# Designing a minibinder against ApaG

The target is protein ApaG from a BD1-7 clade bacterium. Its binding site consists mainly of β-strands around an exposed strand edge, with neighboring loops and a short helical turn. The binder is a 92-residue miniprotein. Target and binder are modeled together, so every structure and binding outcome here is a prediction, not a measurement.

Target sequence: MSEPQADIEIEVETQYLENESELDQSRYVFAYNIRITNHSPMPIKLVSRYWHITDADEKVQEVNGEGVVGQQPRLEEGQSFQYTSGVILDTPAGIMEGYYDFVSDLGDVIKAPIPPFTLANPASLH

Starting binder sequence: MLELYALVLLNGKFIRLKLEFELGDEISEKKVVVYDNNGDKYIITFKVKIEDGKLKVVVILEDKDGKETKDEYTITQPDNVEDIGYVHIEIQ

The predicted pose of the binder on its target:
């Protein structure tokens, strides 16, 4: 192993947004809240994100985006950044996974995987 | 025809946009102007194309200060020609 690896913690919470969903049109809206914490002594800057999103009908959405919520936050040692975003699925359930790309002050690129998480409308999982 | 549904999170509020595009060999483009609760202007450019059986959507967000960010979406339809797509856009 020739490169150092930052200790980056990613925590995810999801919520089905009933009031934003249009069930008669098969549009299911979910919010996800992400908290990113830099546990390493190396400062890092979030520069881009990747999402792979699969619904229950195997429809795939992939996202390659700059930053998050219009920002490229810089995290010093021990700092956290938290944001909320949303997603629309054609089905009441799906799975999201991906990664963030960070850059250190020395120009090292650090890819932080996002553990797969489920989106689900509990009332319609039958 | 493609119907594109965009979910825009703007100042903690979700805004839904419905856009209609005619699909062809060329990139189809539309711009939408949205305003937040403070009256700040955002310009969202949508560029769409079908490529290799997938819907490709490029979203360019310009904020009130002229700062641009770019998101790229690739959407598959395993069973059918693409008639409906959706994207989600994040604005601070």
């Amino acid at each position: 192993m020739s490169e150092p690896q930052a200790d980056i913690e990613i925590e995810v919470e999801t919520q089905y947004l009933e009031n934003e969903s249009e069930l008669d049109q098969s549009r299911y809206v979910f919010a996800y809240n992400i908290r990113i914490t830099n546990h390493s002594p190396m400062p890092i800057k979030l520069v881009s994100r990747y999402w792979h999103i699969t619904d229950a009908d195997e429809k795939v959405q992939e996202v390659n985006g700059e930053g998050v919520v219009g920002q490229q936050p810089r995290l010093e040692e021990g700092q956290s950044f938290q944001y909320t975003s949303g997603v629309i699925l054609d089905t009441p359930a799906g799975i999201m996974e991906g990664y963030y790309d960070f850059v250190s002050d020395l120009g090292d690129v650090i890819k932080a995987p996002i553990p797969p998480f489920t989106l689900a409308n509990p009332a319609s999982l039958h | 025809m493609l119907e594109l549904y965009a979910l825009v999170l703007l100042n903690g509020k979700f805004i839904r946009l419905k856009l209609e595009f005619e699909l062809g060999d060329e990139i189809s483009e539309k711009k939408v102007v949205v305003y937040d609760n403070n009256g700040d202007k955002y310009i969202i450019t949508f560029k769409v194309k079908i490529e290799d059986g997938k819907l490709k959507v490029v979203v360019i967000l310009e904020d009130k200060d002229g700062k641009e960010t770019k998101d790229e979406y690739t959407i598959t339809q395993p069973d059918n020609v693409e008639d409906i797509g959706y994207v989600h856009i994040e604005i601070q």

At the start, binder strand 6 pairs with the target edge from Val60 to Glu66. Binder strand 7 lies against target Ser85 to Asp90, while strands 1 and 2 reach toward target Leu17, Glu20, Glu22 and Arg27. Each trial makes one substitution in the working design, the best binder so far, and is compared with it.

## Trial 1: p.Thr74Val

What happens when valine replaces threonine in strand 6?

Result: The substitution is predicted to leave binding about the same, and it is not kept. Both residues form backbone hydrogen bonds with target Glu62, a pairing that does not use the threonine hydroxyl.

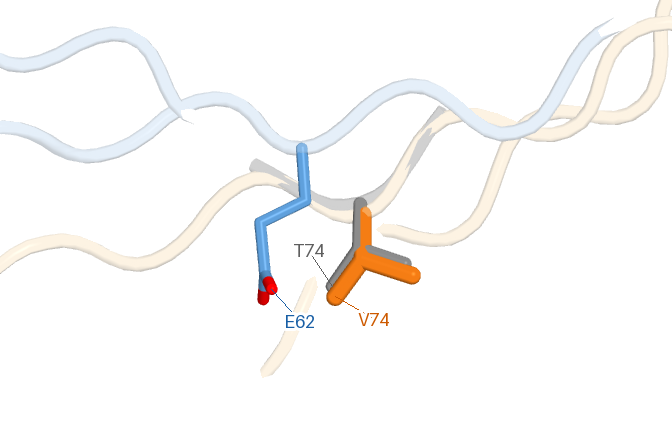
The p.Thr74Val substitution beside target Glu62, with the old side chain gray, the new one orange and target residues blue. Only one of the repeated predictions is pictured each time, with dashes for its possible hydrogen bonds; some don't hold up in repeat predictions, and the text doesn't count them.

## Trial 2: p.Arg16Tyr

How does an aromatic ring compare with arginine in strand 2?

Result: Tyrosine is predicted to weaken binding, so Arg16 stays. Arginine hydrogen-bonds to the backbone of target Glu20 and rests against Glu22, whereas tyrosine lies against target Arg27 and Ile88. The binder moves, and its Tyr5 loses hold of Arg27. This acidic patch probably suits a positive side chain better.

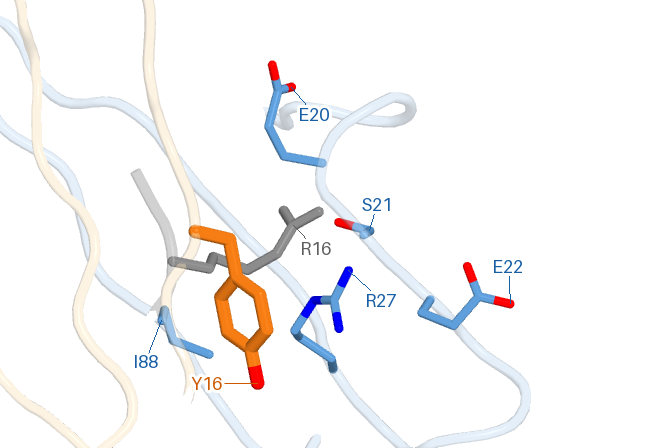
The p.Arg16Tyr substitution with target Glu20, Ser21, Glu22, Arg27 and Ile88.

## Trial 3: p.Thr69Lys

What does a lysine do at position 69 in strand 6?

Result: It is expected to reduce affinity and is dropped. Threonine only grazes target Glu66, and lysine only grazes Gln71, but the binder repositions. Binder Glu72 replaces Lys70 as the backbone partner of target Glu66, bringing two negative charges together. The cost plausibly comes from this altered pairing.

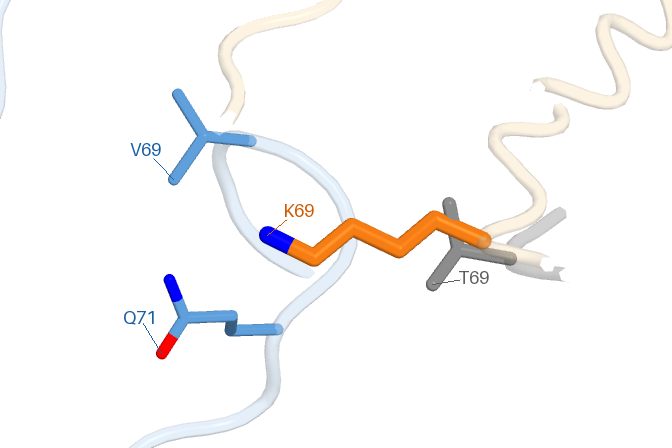
The p.Thr69Lys substitution with target Val69 and Gln71, the old binder overlaid on the new pose.

## Trial 4: p.His88Phe

How does phenylalanine compare with histidine in strand 7?

Result: This substitution is predicted to strengthen binding and enters the working design. Histidine lies against target Gly86 and Val87, and phenylalanine covers Ser85 as well. Glycine leaves the strand surface open, which may suit a larger, nonpolar ring. Elsewhere, binder Tyr5 gains contact with target Ile88 but loses its hydrogen bond to Arg27, and binder Leu7 leaves Gly86 and Val87.

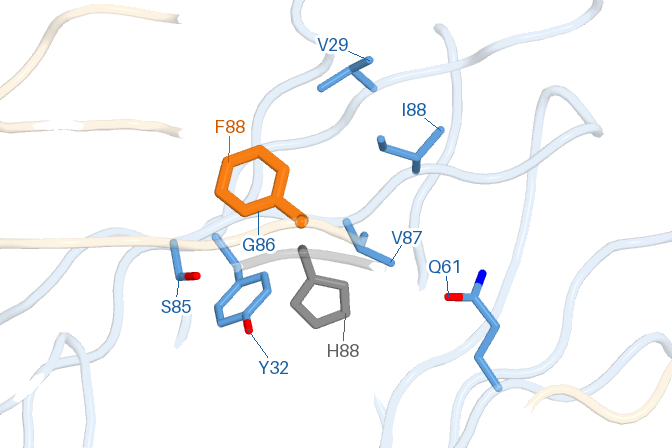
The p.His88Phe substitution with target Val29, Tyr32, Gln61 and Ser85 to Ile88.

## Trial 5: p.Ile75Tyr

What follows from placing tyrosine at position 75 in strand 6?

Result: Affinity is expected to stay similar, and Ile75 remains. In the working design, isoleucine brushes target Val60 and Gln61. Tyrosine sits more fully against Gln61, but binder Tyr86 loses its hydrogen bond to target Asp90, so the changes may offset each other.

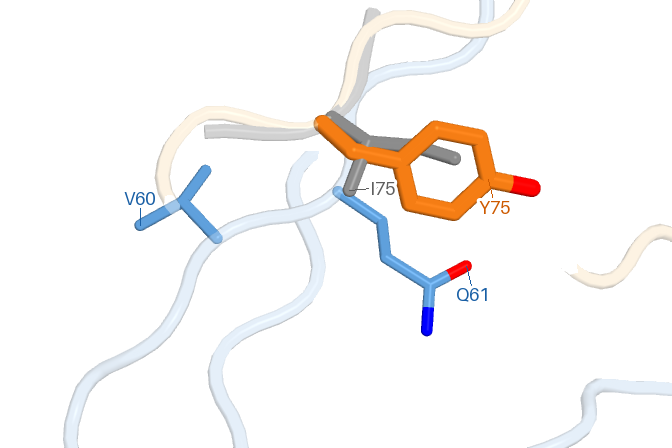
The p.Ile75Tyr substitution with target Val60 and Gln61.

## Trial 6: p.Glu90Thr

What happens when threonine replaces glutamate in strand 7?

Result: Threonine is expected to enhance affinity and is carried forward with Phe88. Both side chains touch target Val69 and Ser85, but threonine also hydrogen-bonds to Ser85, which glutamate does not do in the Phe88 design. Binder Gln92 gains a hydrogen bond to the backbone of target Gln82. A compact, uncharged side chain with a hydroxyl seems well matched to this partly nonpolar spot.

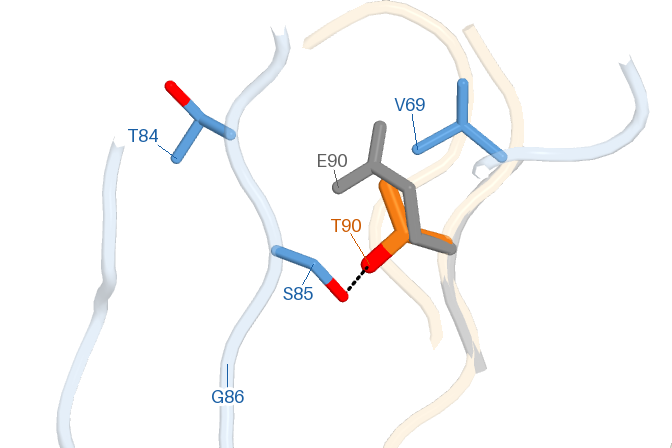
The p.Glu90Thr substitution with target Val69, Thr84, Ser85 and Gly86.

## Trial 7: p.Lys13Glu

Does reversing the charge at position 13 in strand 2 matter?

Result: The reversal is predicted to make little difference to binding, so Lys13 stays. Neither side chain makes a lasting contact with the target, which likely explains the tolerance.

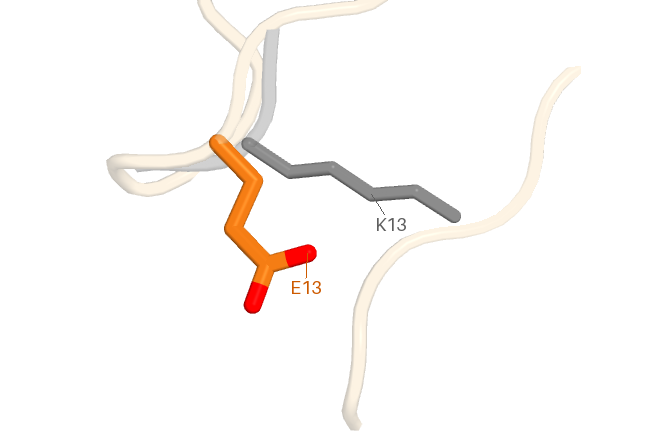
The p.Lys13Glu substitution, with no target residue near enough to draw.

## Trial 8: p.Glu72Ser

What does serine do in the middle of strand 6?

Result: It is predicted to weaken binding greatly and is discarded. The strand pairing slips by two residues. Binder position 72 now pairs with target Glu66 instead of Asn64, Thr74 with Asn64, and Thr76 with Glu62, while Lys70 loses its pairing. The contact at position 72 is through the backbone, so serine's effect is probably indirect, perhaps a poorer ability to hold the strand in register.

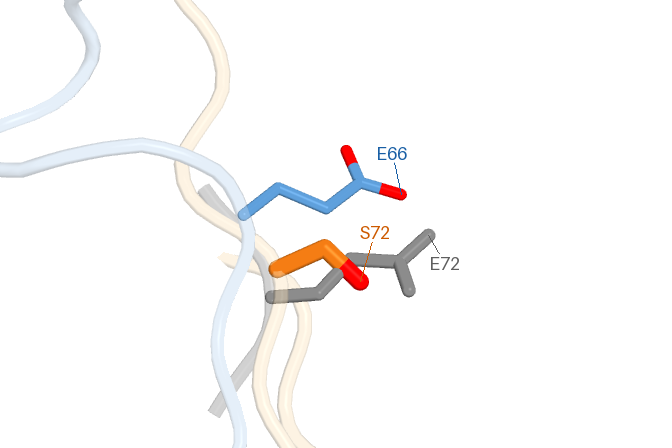
The p.Glu72Ser substitution with target Glu66, the old binder overlaid on the new pose.

## Trial 9: p.Arg16Lys

How does lysine compare with arginine at position 16?

Result: Predicted binding is essentially unchanged, and Arg16 is retained. In the working design, arginine touches target Glu20, hydrogen-bonds to the backbones of Asn19 and Glu20, and forms a salt bridge with Glu22. Lysine keeps only the salt bridge. Together with the tyrosine trial, this suggests that positive charge matters more than those hydrogen bonds.

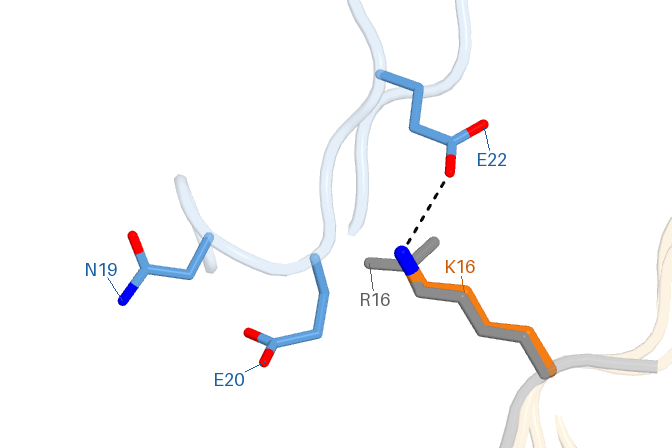
The p.Arg16Lys substitution with target Asn19, Glu20 and Glu22.

## Trial 10: p.Glu72Thr

What happens with threonine at position 72?

Result: Threonine is expected to leave affinity about level and is not adopted. Like glutamate, it pairs through its backbone with target Asn64, so the negative charge appears dispensable. Threonine's β-branched shape favors strands, which may be why it holds the register where serine does not.

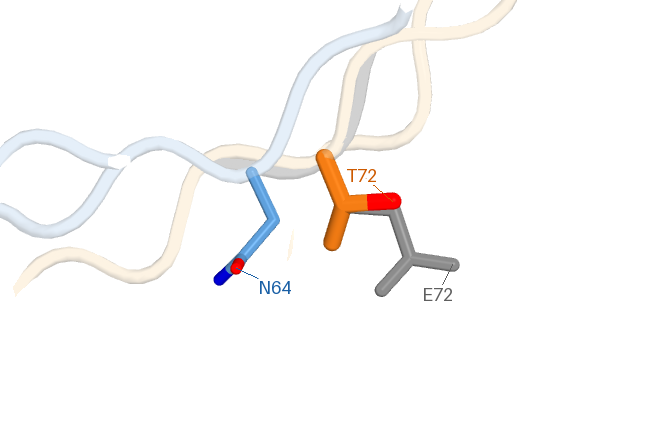
The p.Glu72Thr substitution with target Asn64.

## Trial 11: p.Phe14Met

What changes when flexible methionine replaces the ring at position 14 in strand 2?

Result: Little change in binding is predicted, and Phe14 stays. Both residues rest against target Glu20, so this contact does not seem to require a ring. Nearby, binder Arg16 switches its salt bridge from target Glu22 to Glu20, still pairing with an acidic side chain.

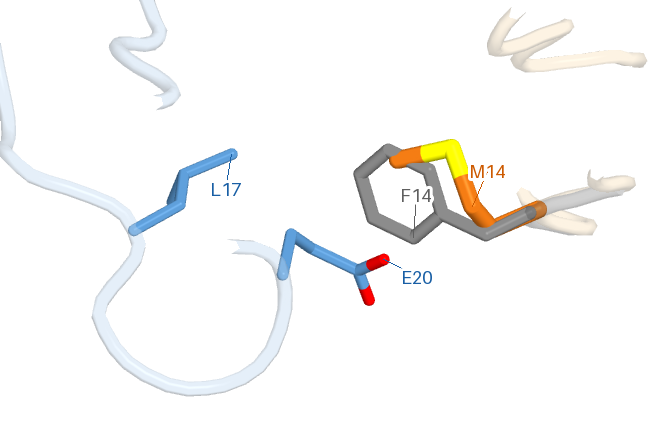
The p.Phe14Met substitution with target Leu17 and Glu20.

## Trial 12: p.Lys67Ala

What is the effect of trimming Lys67 in strand 6 to alanine?

Result: Affinity is expected to hold steady, and the working design stays as it is. Lysine skims the target loop from Gly70 to Gln72, while alanine has no persistent contact. That light touch appears to contribute little.

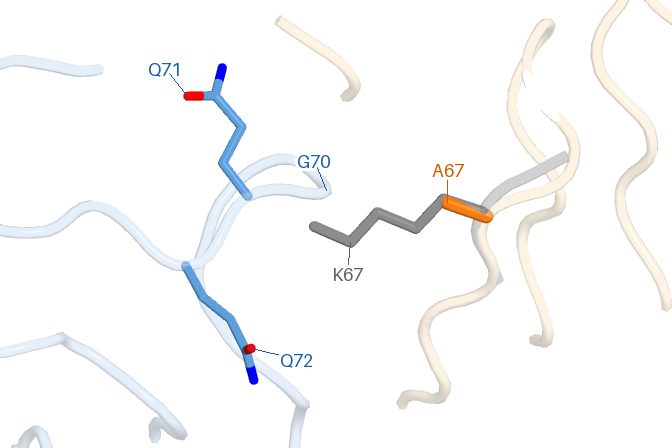
The p.Lys67Ala substitution with target Gly70, Gln71 and Gln72.

## Trial 13: p.Thr74Trp

How does the design respond to tryptophan at position 74?

Result: The bulky ring is predicted neither to strengthen nor to weaken binding appreciably, so Thr74 remains. Backbone pairing with target Glu62 persists, and the ring adds no contact. As with valine, the backbone seems to do the work.

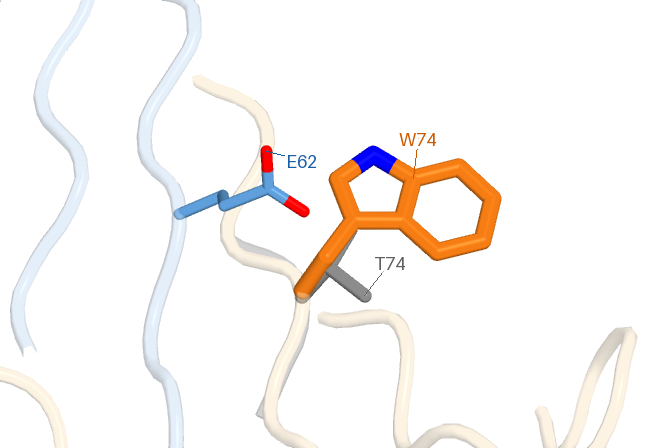
The p.Thr74Trp substitution with target Glu62.

## Trial 14: p.Lys67Thr

What does threonine do at position 67?

Result: Expected affinity is again similar, and Lys67 stays. Threonine gives up lysine's glancing contact with target Gly70 to Gln72, and its hydroxyl finds no regular partner on the target.

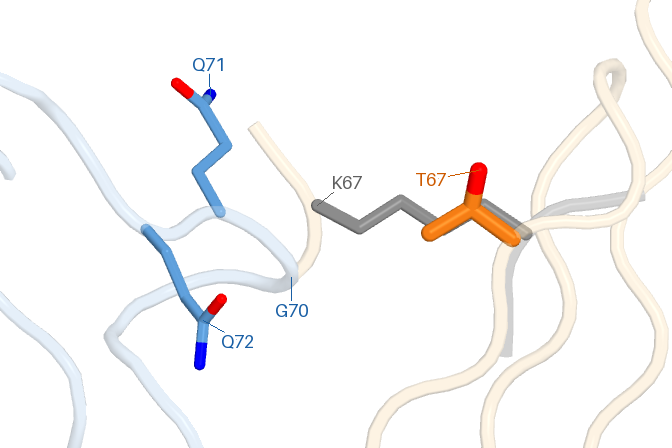
The p.Lys67Thr substitution with target Gly70, Gln71 and Gln72.

## Trial 15: p.Gln77Gly

What happens when the side chain at the end of strand 6 is removed?

Result: Glycine is predicted to strengthen binding and joins Phe88 and Thr90 in the working design. Glutamine has no lasting target contact, and glycine only brushes target Glu58, Lys59 and Val60. These contacts do not explain the gain, although glycine's flexibility might help the strand end settle.

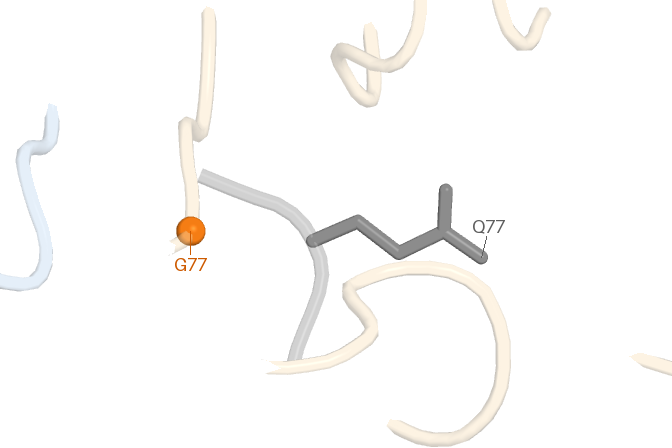
The p.Gln77Gly substitution, the old binder overlaid on the new pose, with no target residue near enough to draw.

## Trial 16: p.Thr90Phe

How does phenylalanine fare at position 90?

Result: It is expected to reduce affinity sharply, so Thr90 is kept. The ring still touches target Val69 but loses both the contact and the hydrogen bond with Ser85. Binder Thr69 also leaves target Gly70, and binder Pro78 leaves target Glu58. Phenylalanine has no hydroxyl and is probably too bulky here, although it suits nearby position 88.

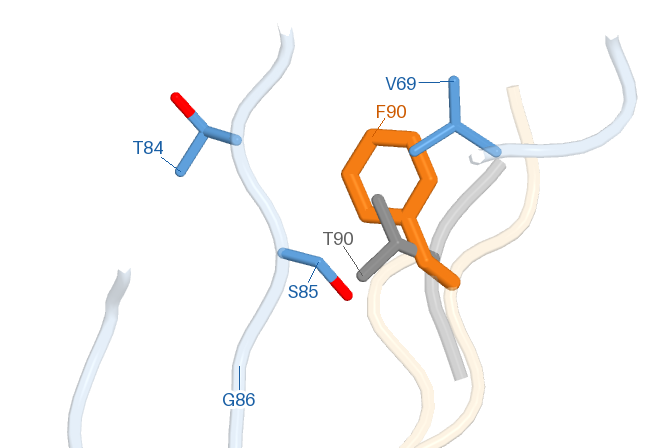
The p.Thr90Phe substitution with target Val69, Thr84, Ser85 and Gly86.

## Trial 17: p.Tyr86Asn

What follows when asparagine replaces tyrosine in strand 7?

Result: The substitution is predicted to weaken binding markedly and is dropped. Tyrosine lies against target Ile88 and Asp90 and hydrogen-bonds to Asp90. Asparagine still touches Ile88 and hydrogen-bonds to its backbone and to target Gln61, but loses Asp90. The binder is displaced, and its Lys70 separates from target Glu66. Tyrosine's reach and broad ring probably anchor the binder in a way the new hydrogen bonds cannot.

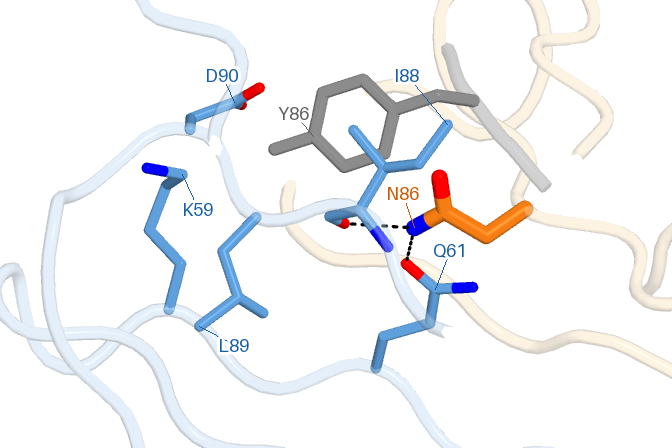
The p.Tyr86Asn substitution with target Lys59, Gln61, Ile88, Leu89 and Asp90.

## Trial 18: p.Lys67Arg

How does arginine compare with lysine at position 67?

Result: Binding is predicted to remain much the same, and Lys67 stays. Arginine does not maintain lysine's faint contact with target Gly70 to Gln72, and binder Pro78 loses contact with target Glu58. With alanine and threonine also tolerated, position 67 appears peripheral.

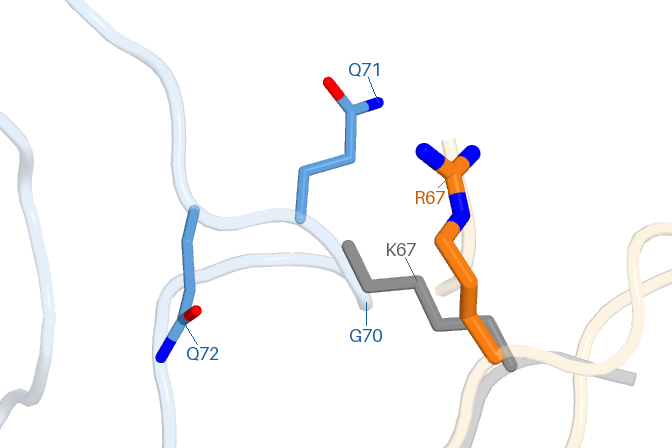
The p.Lys67Arg substitution with target Gly70, Gln71 and Gln72.

## The final design

The best design overall carries p.Gln77Gly + p.His88Phe + p.Glu90Thr. It is predicted to bind far more strongly than the starting design, and its interface is modeled with confidence.

Final binder sequence: MLELYALVLLNGKFIRLKLEFELGDEISEKKVVVYDNNGDKYIITFKVKIEDGKLKVVVILEDKDGKETKDEYTITGPDNVEDIGYVFITIQ

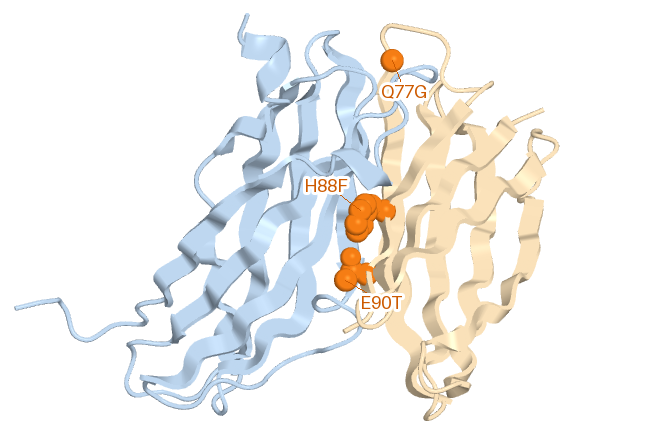
The whole final complex, with the target pale blue, the binder pale orange and side chains that differ from the start as orange spheres.

## What ApaG wants from a binder

The predictions favor a strand held in register, with binder positions 70, 72, 74 and 76 pairing with target Glu66, Asn64, Glu62 and Val60. Position 74 accepts varied side chains, position 72 takes glutamate or threonine, and glycine is favored at 77. Binder Asp71 adds a salt bridge to target Arg49, though no trial tests it.

On binder strand 7, the models favor tyrosine at 86 to reach target Ile88 and Asp90, phenylalanine at 88 to cover target Ser85 to Ile88, and a small hydroxyl-bearing threonine at 90 beside target Val69 and Ser85. Position 16 does best with arginine or lysine facing target Glu20 and Glu22. Positions 13, 14, 67 and 75 tolerate the substitutions tried.

The predictions argue against bulk at 90 and against Tyr16, Lys69, Ser72 and Asn86, each of which moves the binder and disrupts the pairing of its Lys70 with target Glu66.